# Substitutions at an antibody interface with ClpS

The surface that this antibody Fv covers on ClpS, the ATP-dependent Clp protease adapter protein from Mycobacteriales, combines a helical face, short stretches of strand and the neighbouring loops. Every structure and binding outcome described here is computed rather than measured.

Target sequence: MSSPSAPLATPDVELDVHTLSSENLPWLCIVWDDPVNLMSYVTYVFQTVLGFSKKRATELMMQVHTEGKAVVSSGEKDKVEGDVKKLHTAGLWATMQQAG

Starting design: VH: EVQLVESGPGLVKPSETLSLTCTVSRFSVSDYAWTWIRQPPGKGLEWIGGIFSKGSTFYSSWAKSRVTISVDTSKNQFSLKLSSVTAADTAVYYCARLGGRRGSSHYRFDLWGQGTLVTVSS VL: DIQMTQSPSSLSASVGDRVTITCQSIKSSSFNFGGWYQQKPGKAPKLLIYETDKLQSGVPSRFSGSGSGTDFTLTISSLQPEDFATYYCAGLDLFTIRWTFGQGTKVEIK

This is the structural model for those sequences.
Amino acid sequence: MSSPSAPLATPDVELDVHTLSSENLPWLCIVWDDPVNLMSYVTYVFQTVLGFSKKRATELMMQVHTEGKAVVSSGEKDKVEGDVKKLHTAGLWATMQQAG
Amino acid sequence: EVQLVESGPGLVKPSETLSLTCTVSRFSVSDYAWTWIRQPPGKGLEWIGGIFSKGSTFYSSWAKSRVTISVDTSKNQFSLKLSSVTAADTAVYYCARLGGRRGSSHYRFDLWGQGTLVTVSS
Amino acid sequence: DIQMTQSPSSLSASVGDRVTITCQSIKSSSFNFGGWYQQKPGKAPKLLIYETDKLQSGVPSRFSGSGSGTDFTLTISSLQPEDFATYYCAGLDLFTIRWTFGQGTKVEIK
């Protein structure tokens, strides 16, 4: 079972002594709860825009619903910028920030 | 007919907290996102921040350290608190609905209150 | 934060004139155009144009919007007495969900 987006891209505190530049930390794409969008629509967007299985998309949607937000993508800045733009085009609230 | 009404003290002393409430009529505060915008006398509009019904907030870069926006669903209201005010915070304060959109990335301020002047003076 | 620059800051015009106002963003990759707003003295702003070129309900057809990327234009094809007002563009930083207004353009009677 792969869960490439299940682990949040958080920096390991023990590694910061040897990696001094925050420029190398991954970026995070965060989707926020939005009362305008239906839960089934959010699940659909996670599947079609981000490529998740229905099971994983449902888990992330439930996290957005119950916790107000979820990290749905991580990686290099350009990748995450693209994901944020696609999510906004689909009508979801998404932001990005660098891990750490 | 007026559907968003700002209320609160019109005069606030420096260093104190400015506190405003927006009362929403004919719409549930839970169905939309809401925002605060201000305008110093003779100057342009300045976006302060906004809130979704589940309490997620987004703020302008300057507002993050001083502003709290909250919603009270039982009173159908949302509120602004701005701490440590100075004369630079004197402005007309507007509440507005952040309207739009299912399946669209285009957001807009489609409903505004009439505004209330808050003066910061000793 | 996105910075929006409107041009001109003010203009004088006569009833019947064609008026053009521009809005430019410094950032293109994170930018989404937030529309045009009209404000008369002592009144709240009013949404005119959204999605670059779509009229809000109740806005007269003499108002039109255009643009792409970072450059956007509001046009009033034949200025009417009720159009003397200050006009603002708005922009959204998609990555942080933060709005910014342009500085405004005051349209005055010549």

The helical face includes Glu81, Val84, Lys85, His88 and Thr89; the strands present Trp32, Trp93, Thr95 and Met96; and the loops contribute Asp33 to Leu38, Gly68 and Gly91. Binder residues are labelled heavy or light and numbered sequentially along each chain, while unlabelled residues belong to ClpS. Each step modifies the current lead, the best design so far, and is compared with it.

## The helical face and the CDR3 loops

Step 1 combines heavy S105R with light L94I. Heavy Ser105 only grazes His88, whereas light Leu94 rests against it and hydrogen-bonds to it through the backbone. With both substitutions, the design is predicted to rank above the starting binder, and it becomes the current lead. Heavy Arg105 reaches Val36, and light Ile94 contacts Lys85 as well as His88. Either added contact could account for the gain.

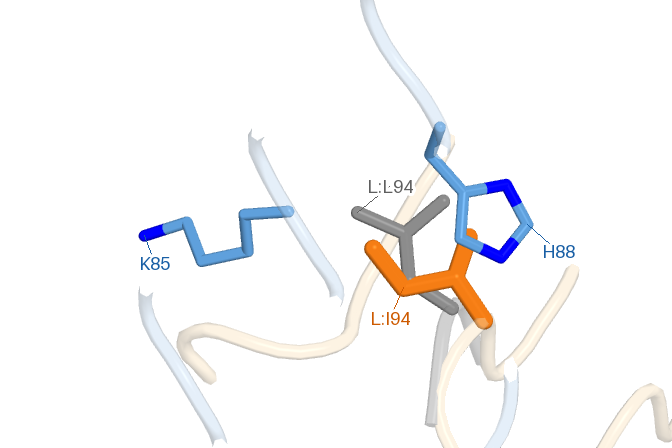
Light L94I beside Lys85 and His88, with the old side chain gray, the new one orange and target residues blue. The close-ups each come from a single predicted structure, whose polar contacts are dashed; some don't hold up in repeat predictions, and the text doesn't count them.

Step 2 introduces light L92R and F95L. Light Leu92 brushes Trp93, while light Phe95 lies against Glu81, Val84, Lys85 and Met96, sharing a backbone hydrogen bond with Met96. The variant is expected to stick to ClpS less well than the current lead and is discarded. Light Arg92 hydrogen-bonds to His88, but light Leu95 misses Val84 and Lys85, and light Trp99 loses Trp93. Reduced packing probably outweighs the new bond.

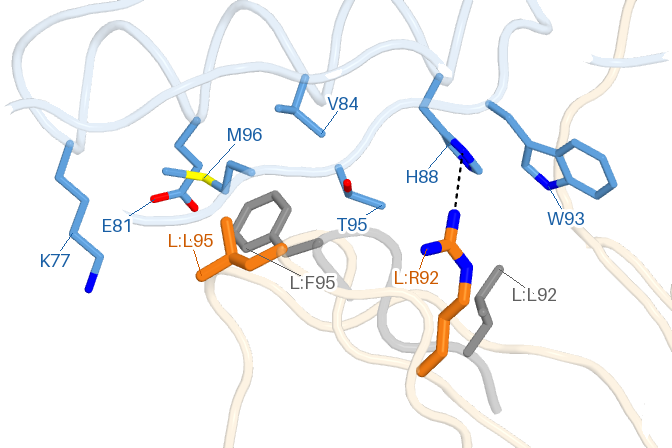
Light F95L and L92R with Lys77, Glu81, Val84, His88, Trp93, Thr95 and Met96.

Step 3 pairs light S29Q, at a serine skimming Glu81 and Lys85, with light F95Y, at the ring between the helix and Met96. When introduced, these substitutions severely impair predicted binding and are dropped. No reliable complex emerges. The tyrosine hydroxyl may fit poorly there, although the glutamine could also contribute.

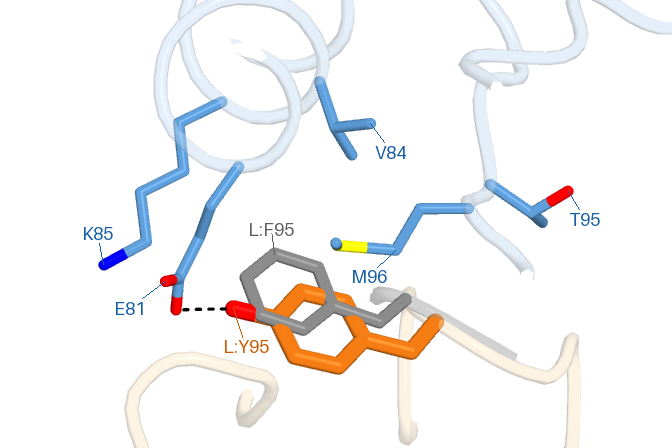
Light F95Y with Glu81, Val84, Lys85, Thr95 and Met96.

## The strand tryptophans and their surroundings

Step 4 makes heavy F52N and K54Q. Heavy Phe52 contacts Trp32 and Trp93; heavy Lys54 forms a salt bridge with Asp33 and hydrogen bonds with His65. The computed outcome for target engagement is a large loss, so the current lead stands. The binder has no dependable placement, possibly because small or neutral amides cannot replace an aromatic face and a charge.

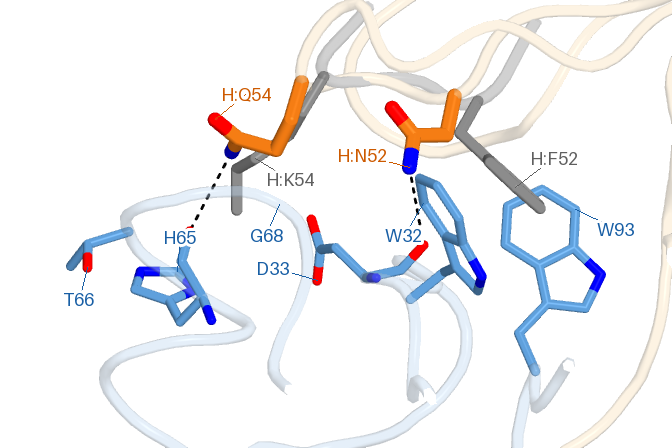
Heavy K54Q and F52N with Trp32, Asp33, His65, Thr66, Gly68 and Trp93.

Step 5 combines heavy Y107F with light F95S. Heavy Tyr107 touches Trp93 and His88, hydrogen-bonding to the latter, and light Phe95 spans the helix and Met96. The change greatly hurts modelled binding and is not kept. The bound arrangement is uncertain. Losing a whole ring seems more disruptive than losing a hydroxyl, but the effects are not separated.

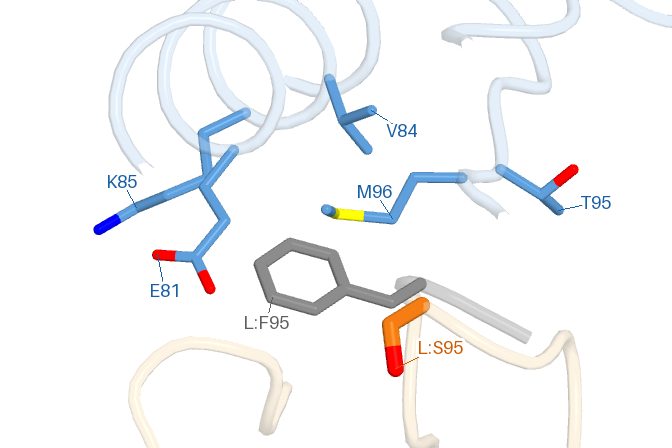
Light F95S, laid onto the earlier design's pose, with Glu81, Val84, Lys85, Thr95 and Met96.

Step 6 makes heavy F52M, at the ring touching Trp32 and Trp93, and light L92F, at the edge of Trp93. With this pair, predicted affinity falls, and the current lead remains. Heavy Met52 retains both tryptophans and light Phe92 meets His88, but light Trp99 loses Trp93. That loss also occurs in step 2, suggesting that larger residues at light position 92 disturb nearby packing.

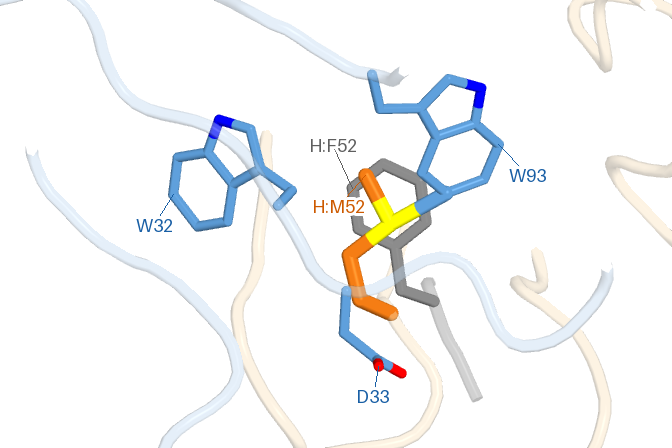
Heavy F52M with Trp32, Asp33 and Trp93.

Step 7 introduces heavy G100K and light I97L. Heavy Gly100 has no persistent target contact, and light Ile97 sits on Trp93 and Thr95. The variant is predicted to rank above the current lead as a binder and replaces it. Heavy Lys100 forms a salt bridge with Asp34 and a hydrogen bond to the Gly91 backbone, while light Leu97 keeps the same partners. Nearby, the heavy Gly103 backbone bonds to Asn37 and heavy Arg105 meets Thr89. Better anchoring of CDR-H3 is plausible, though neither substitution is tested alone.

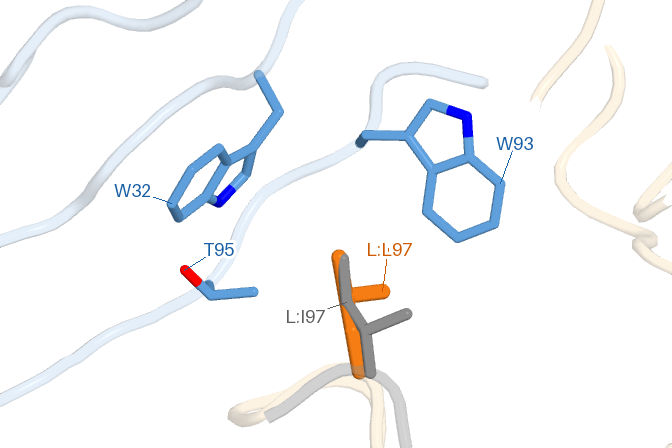
Light I97L with Trp32, Trp93 and Thr95.

Step 8 joins heavy R101G to light F95S. Heavy Arg101 scarcely reaches Val36, while light Phe95 lies on the helix and Met96. The binder bearing both is expected to stick far less well and is set aside. It cannot be placed reliably. The resemblance to step 5 points to the missing ring, although glycine might also loosen CDR-H3.

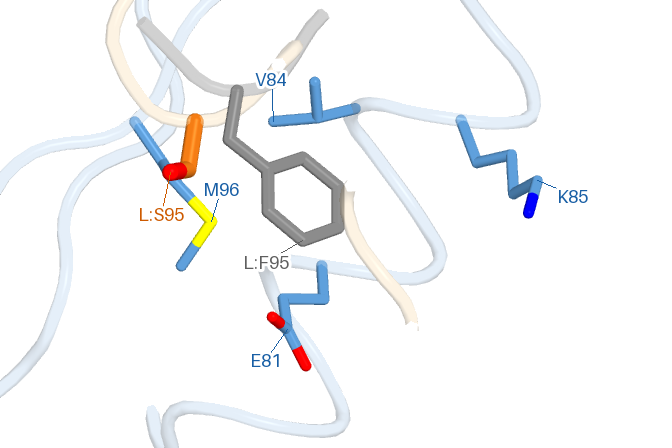
Light F95S with Glu81, Val84, Lys85 and Met96.

Step 9 makes heavy K54N and Y107H, replacing the lysine paired with Asp33 and the tyrosine against His88 and Trp93. Together they sharply impair predicted binding and are rejected. No trustworthy structure shows why; the lost charge or the smaller, more polar ring could be responsible.

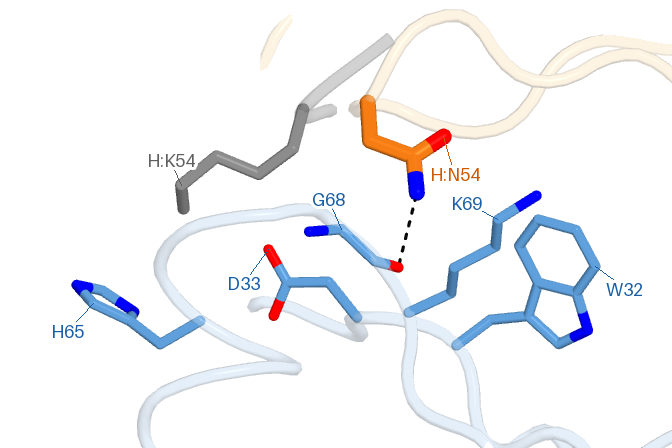
Heavy K54N with Trp32, Asp33, His65, Gly68 and Lys69.

## Around His88

Step 10 makes the single reversion light I94L, where the isoleucine contacts Lys85 and His88. The modelled outcome for engagement is a large loss, so isoleucine stays. Light Leu94 retains only His88, and light Phe95 also loses Lys85, although heavy Tyr107 gains a hydrogen bond to Trp93. Isoleucine branches closer to the backbone, which may hold this part of CDR-L3 against the helix.

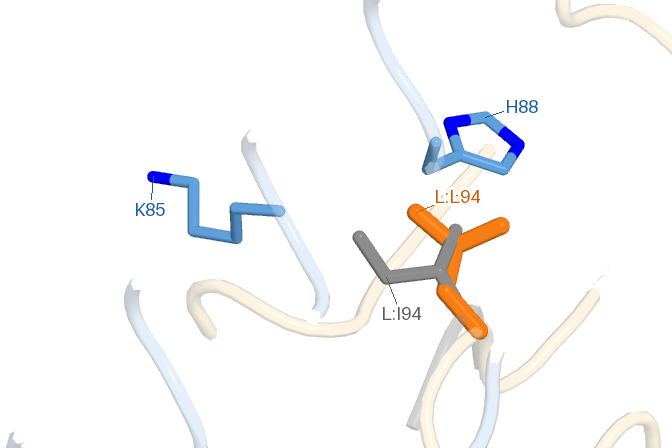
Light I94L with Lys85 and His88.

Step 11 combines heavy R105A with light L97R. Heavy Arg105 lies along His88 and Thr89, its backbone bonded to His88, and light Leu97 covers Trp93 and Thr95. The change hurts predicted binding and is dropped. Heavy Ala105 keeps only Thr89. Light Arg97 adds hydrogen bonds to His88 and the Ala94 backbone, and heavy-chain packing grows elsewhere. These gains may not repay the shortened heavy side chain or the cost of partly burying a charge.

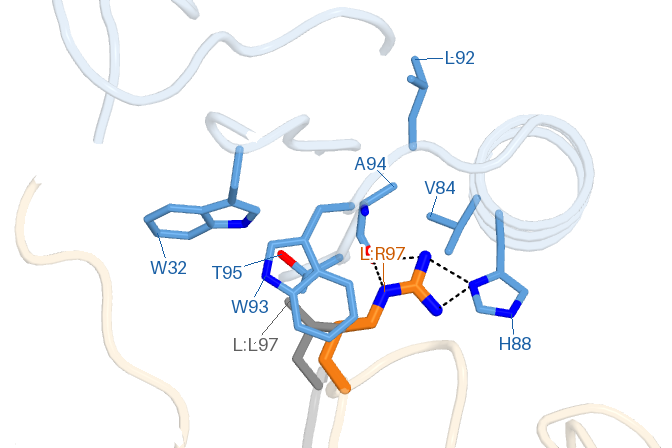
Light L97R with Trp32, Val84, His88, Leu92, Trp93, Ala94 and Thr95.

Step 12 introduces light N32L at an asparagine in marginal contact with His88. With this substitution, computed affinity rises, giving a new current lead. The leucine is equally peripheral; heavy Tyr107 gains a hydrogen bond to Trp93, and light Leu97 loses its Trp93 contact. The contacts do not clearly explain the gain.

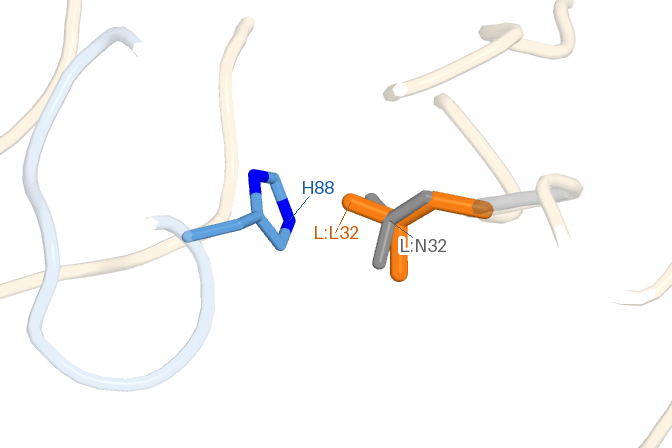
Light N32L beside His88.

Step 13 makes heavy T57I, at a threonine grazing Trp32, and heavy R105Y, at the arginine on His88 and Thr89. The variant is predicted to rank below the current lead and is not retained. Heavy Tyr105 preserves the arginine's contacts, while heavy Ile57 makes no lasting ones. Trp32 exchanges heavy Phe52 for heavy Phe58, and light Leu97 regains Trp93. These mixed shifts leave the cause unclear.

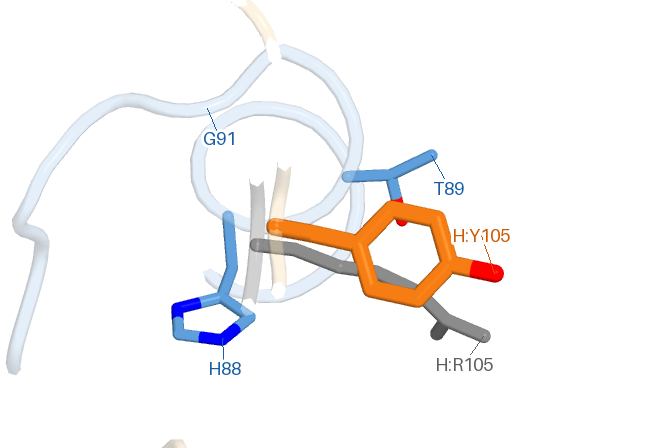
Heavy R105Y with His88, Thr89 and Gly91.

Step 14 makes light R98K at an arginine with no stable target contact. This binder is expected to stick about as well as the current lead, which is kept. The lysine likewise finds no partner, though heavy Ser53 picks up Pro35. Conserving the charge at a noncontacting position probably changes little.

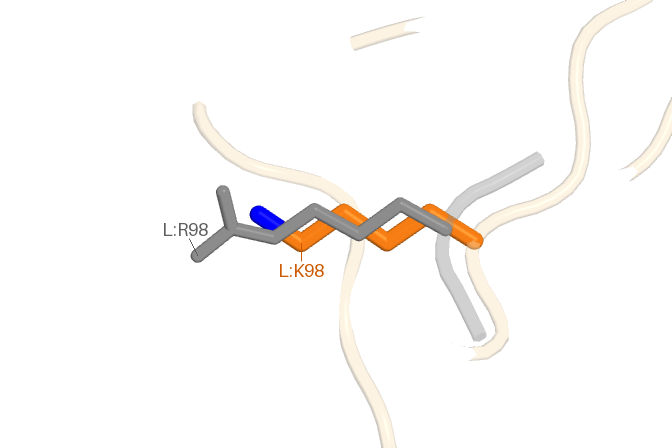
Light R98K, with no target residue close enough to be drawn.

## The heavy chain and the target loops

Step 15 introduces heavy Y32T and G55S. Heavy Tyr32 brushes Pro35, and heavy Gly55 has no consistent partner. Together the substitutions improve predicted binding and are carried forward. Both new residues touch ClpS only lightly, but heavy Ser56 bonds to the Gly68 backbone, heavy Lys100 settles against Gly91, and light Leu97 recovers Trp93. Heavy Lys54 gives up Asp33 and His65. The loops appear to reseat in a way that makes that salt bridge dispensable.

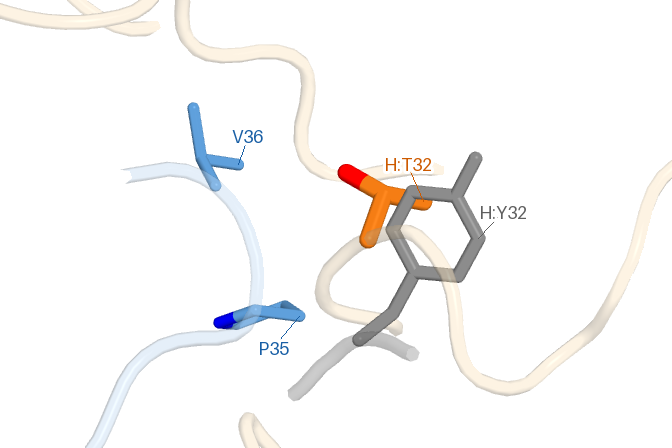
Heavy Y32T with Pro35 and Val36.

Step 16 makes heavy S55G and K100S. Heavy Ser55 skims Trp32, Glu67 and Gly68; heavy Lys100 contacts Gly91 and Trp93 and bonds to the Gly91 backbone. The predicted outcome is a large loss of engagement, and the current lead stands. Heavy Ser100 merely grazes Val36, heavy Gly55 has no steady contact, and heavy Ser56 loses Gly68. Heavy Lys54 regains Asp33 and His65, apparently too little compensation.

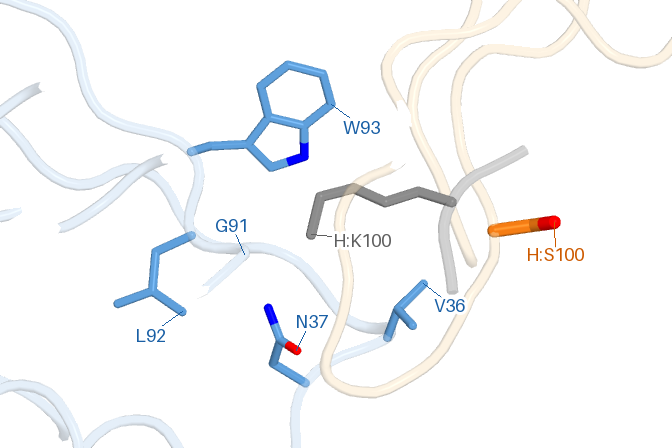
Heavy K100S with Val36, Asn37, Gly91, Leu92 and Trp93.

Step 17 combines heavy S56D and F58V, replacing the serine bonded to Gly68 and the ring against Trp32. The change greatly hurts computed binding and is discarded. Heavy Asp56 touches Trp32 and Gly68 without the hydrogen bond, and heavy Val58 has no stable contact. Aspartate lacks serine's hydroxyl donor and valine has less reach than phenylalanine, so both may contribute.

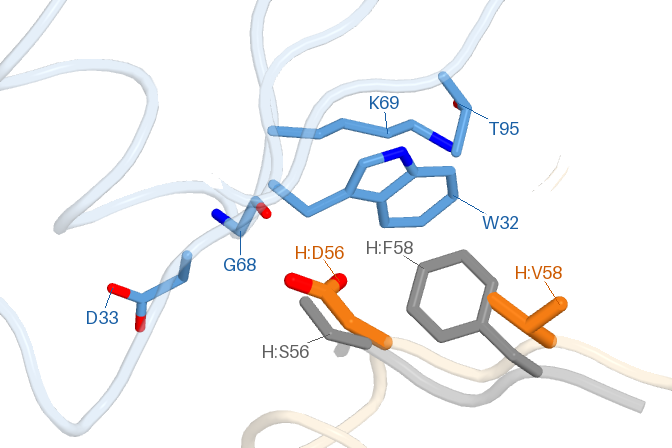
Heavy S56D and F58V with Trp32, Asp33, Gly68, Lys69 and Thr95.

## The whole interface

The best design is that of step 15, predicted to bind far better than the start through a confidently modelled interface. It carries heavy Y32T, G55S, G100K and S105R, with light N32L, L94I and I97L.

Final design: VH: EVQLVESGPGLVKPSETLSLTCTVSRFSVSDTAWTWIRQPPGKGLEWIGGIFSKSSTFYSSWAKSRVTISVDTSKNQFSLKLSSVTAADTAVYYCARLGKRRGSRHYRFDLWGQGTLVTVSS VL: DIQMTQSPSSLSASVGDRVTITCQSIKSSSFLFGGWYQQKPGKAPKLLIYETDKLQSGVPSRFSGSGSGTDFTLTISSLQPEDFATYYCAGLDIFTLRWTFGQGTKVEIK

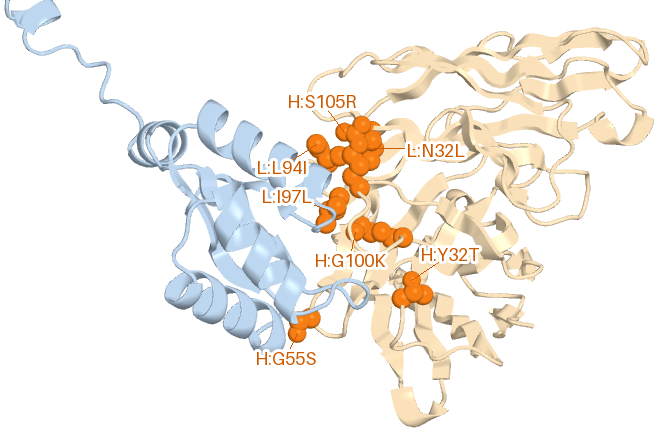
The final complex, with ClpS pale blue, the binder pale orange and side chains that differ from the start as orange spheres.

The predictions favor nonpolar packing on the helix and strands: branched light Ile94 on Lys85 and His88, aromatic light Phe95 between the helix and Met96, heavy Phe52 with light Leu97 and Trp99 around Trp93, and heavy Phe58 on Trp32. At the target loops, they favor hydrogen bonds to the backbone, from heavy Ser56 to Gly68, heavy Lys100 to Gly91 and heavy Arg102 to Val36. They also prefer leucine to asparagine at light position 32, and designs that retain heavy Arg105 and Tyr107.

The predictions disfavor leucine at light position 94 and, on the less specific evidence of paired substitutions, replacing light Phe95, enlarging light Leu92, placing a charge at light position 97 or heavy position 56, and shortening heavy Lys100 or the aromatic residues facing the tryptophans. In these models, an added polar contact does not reliably make up for lost packing.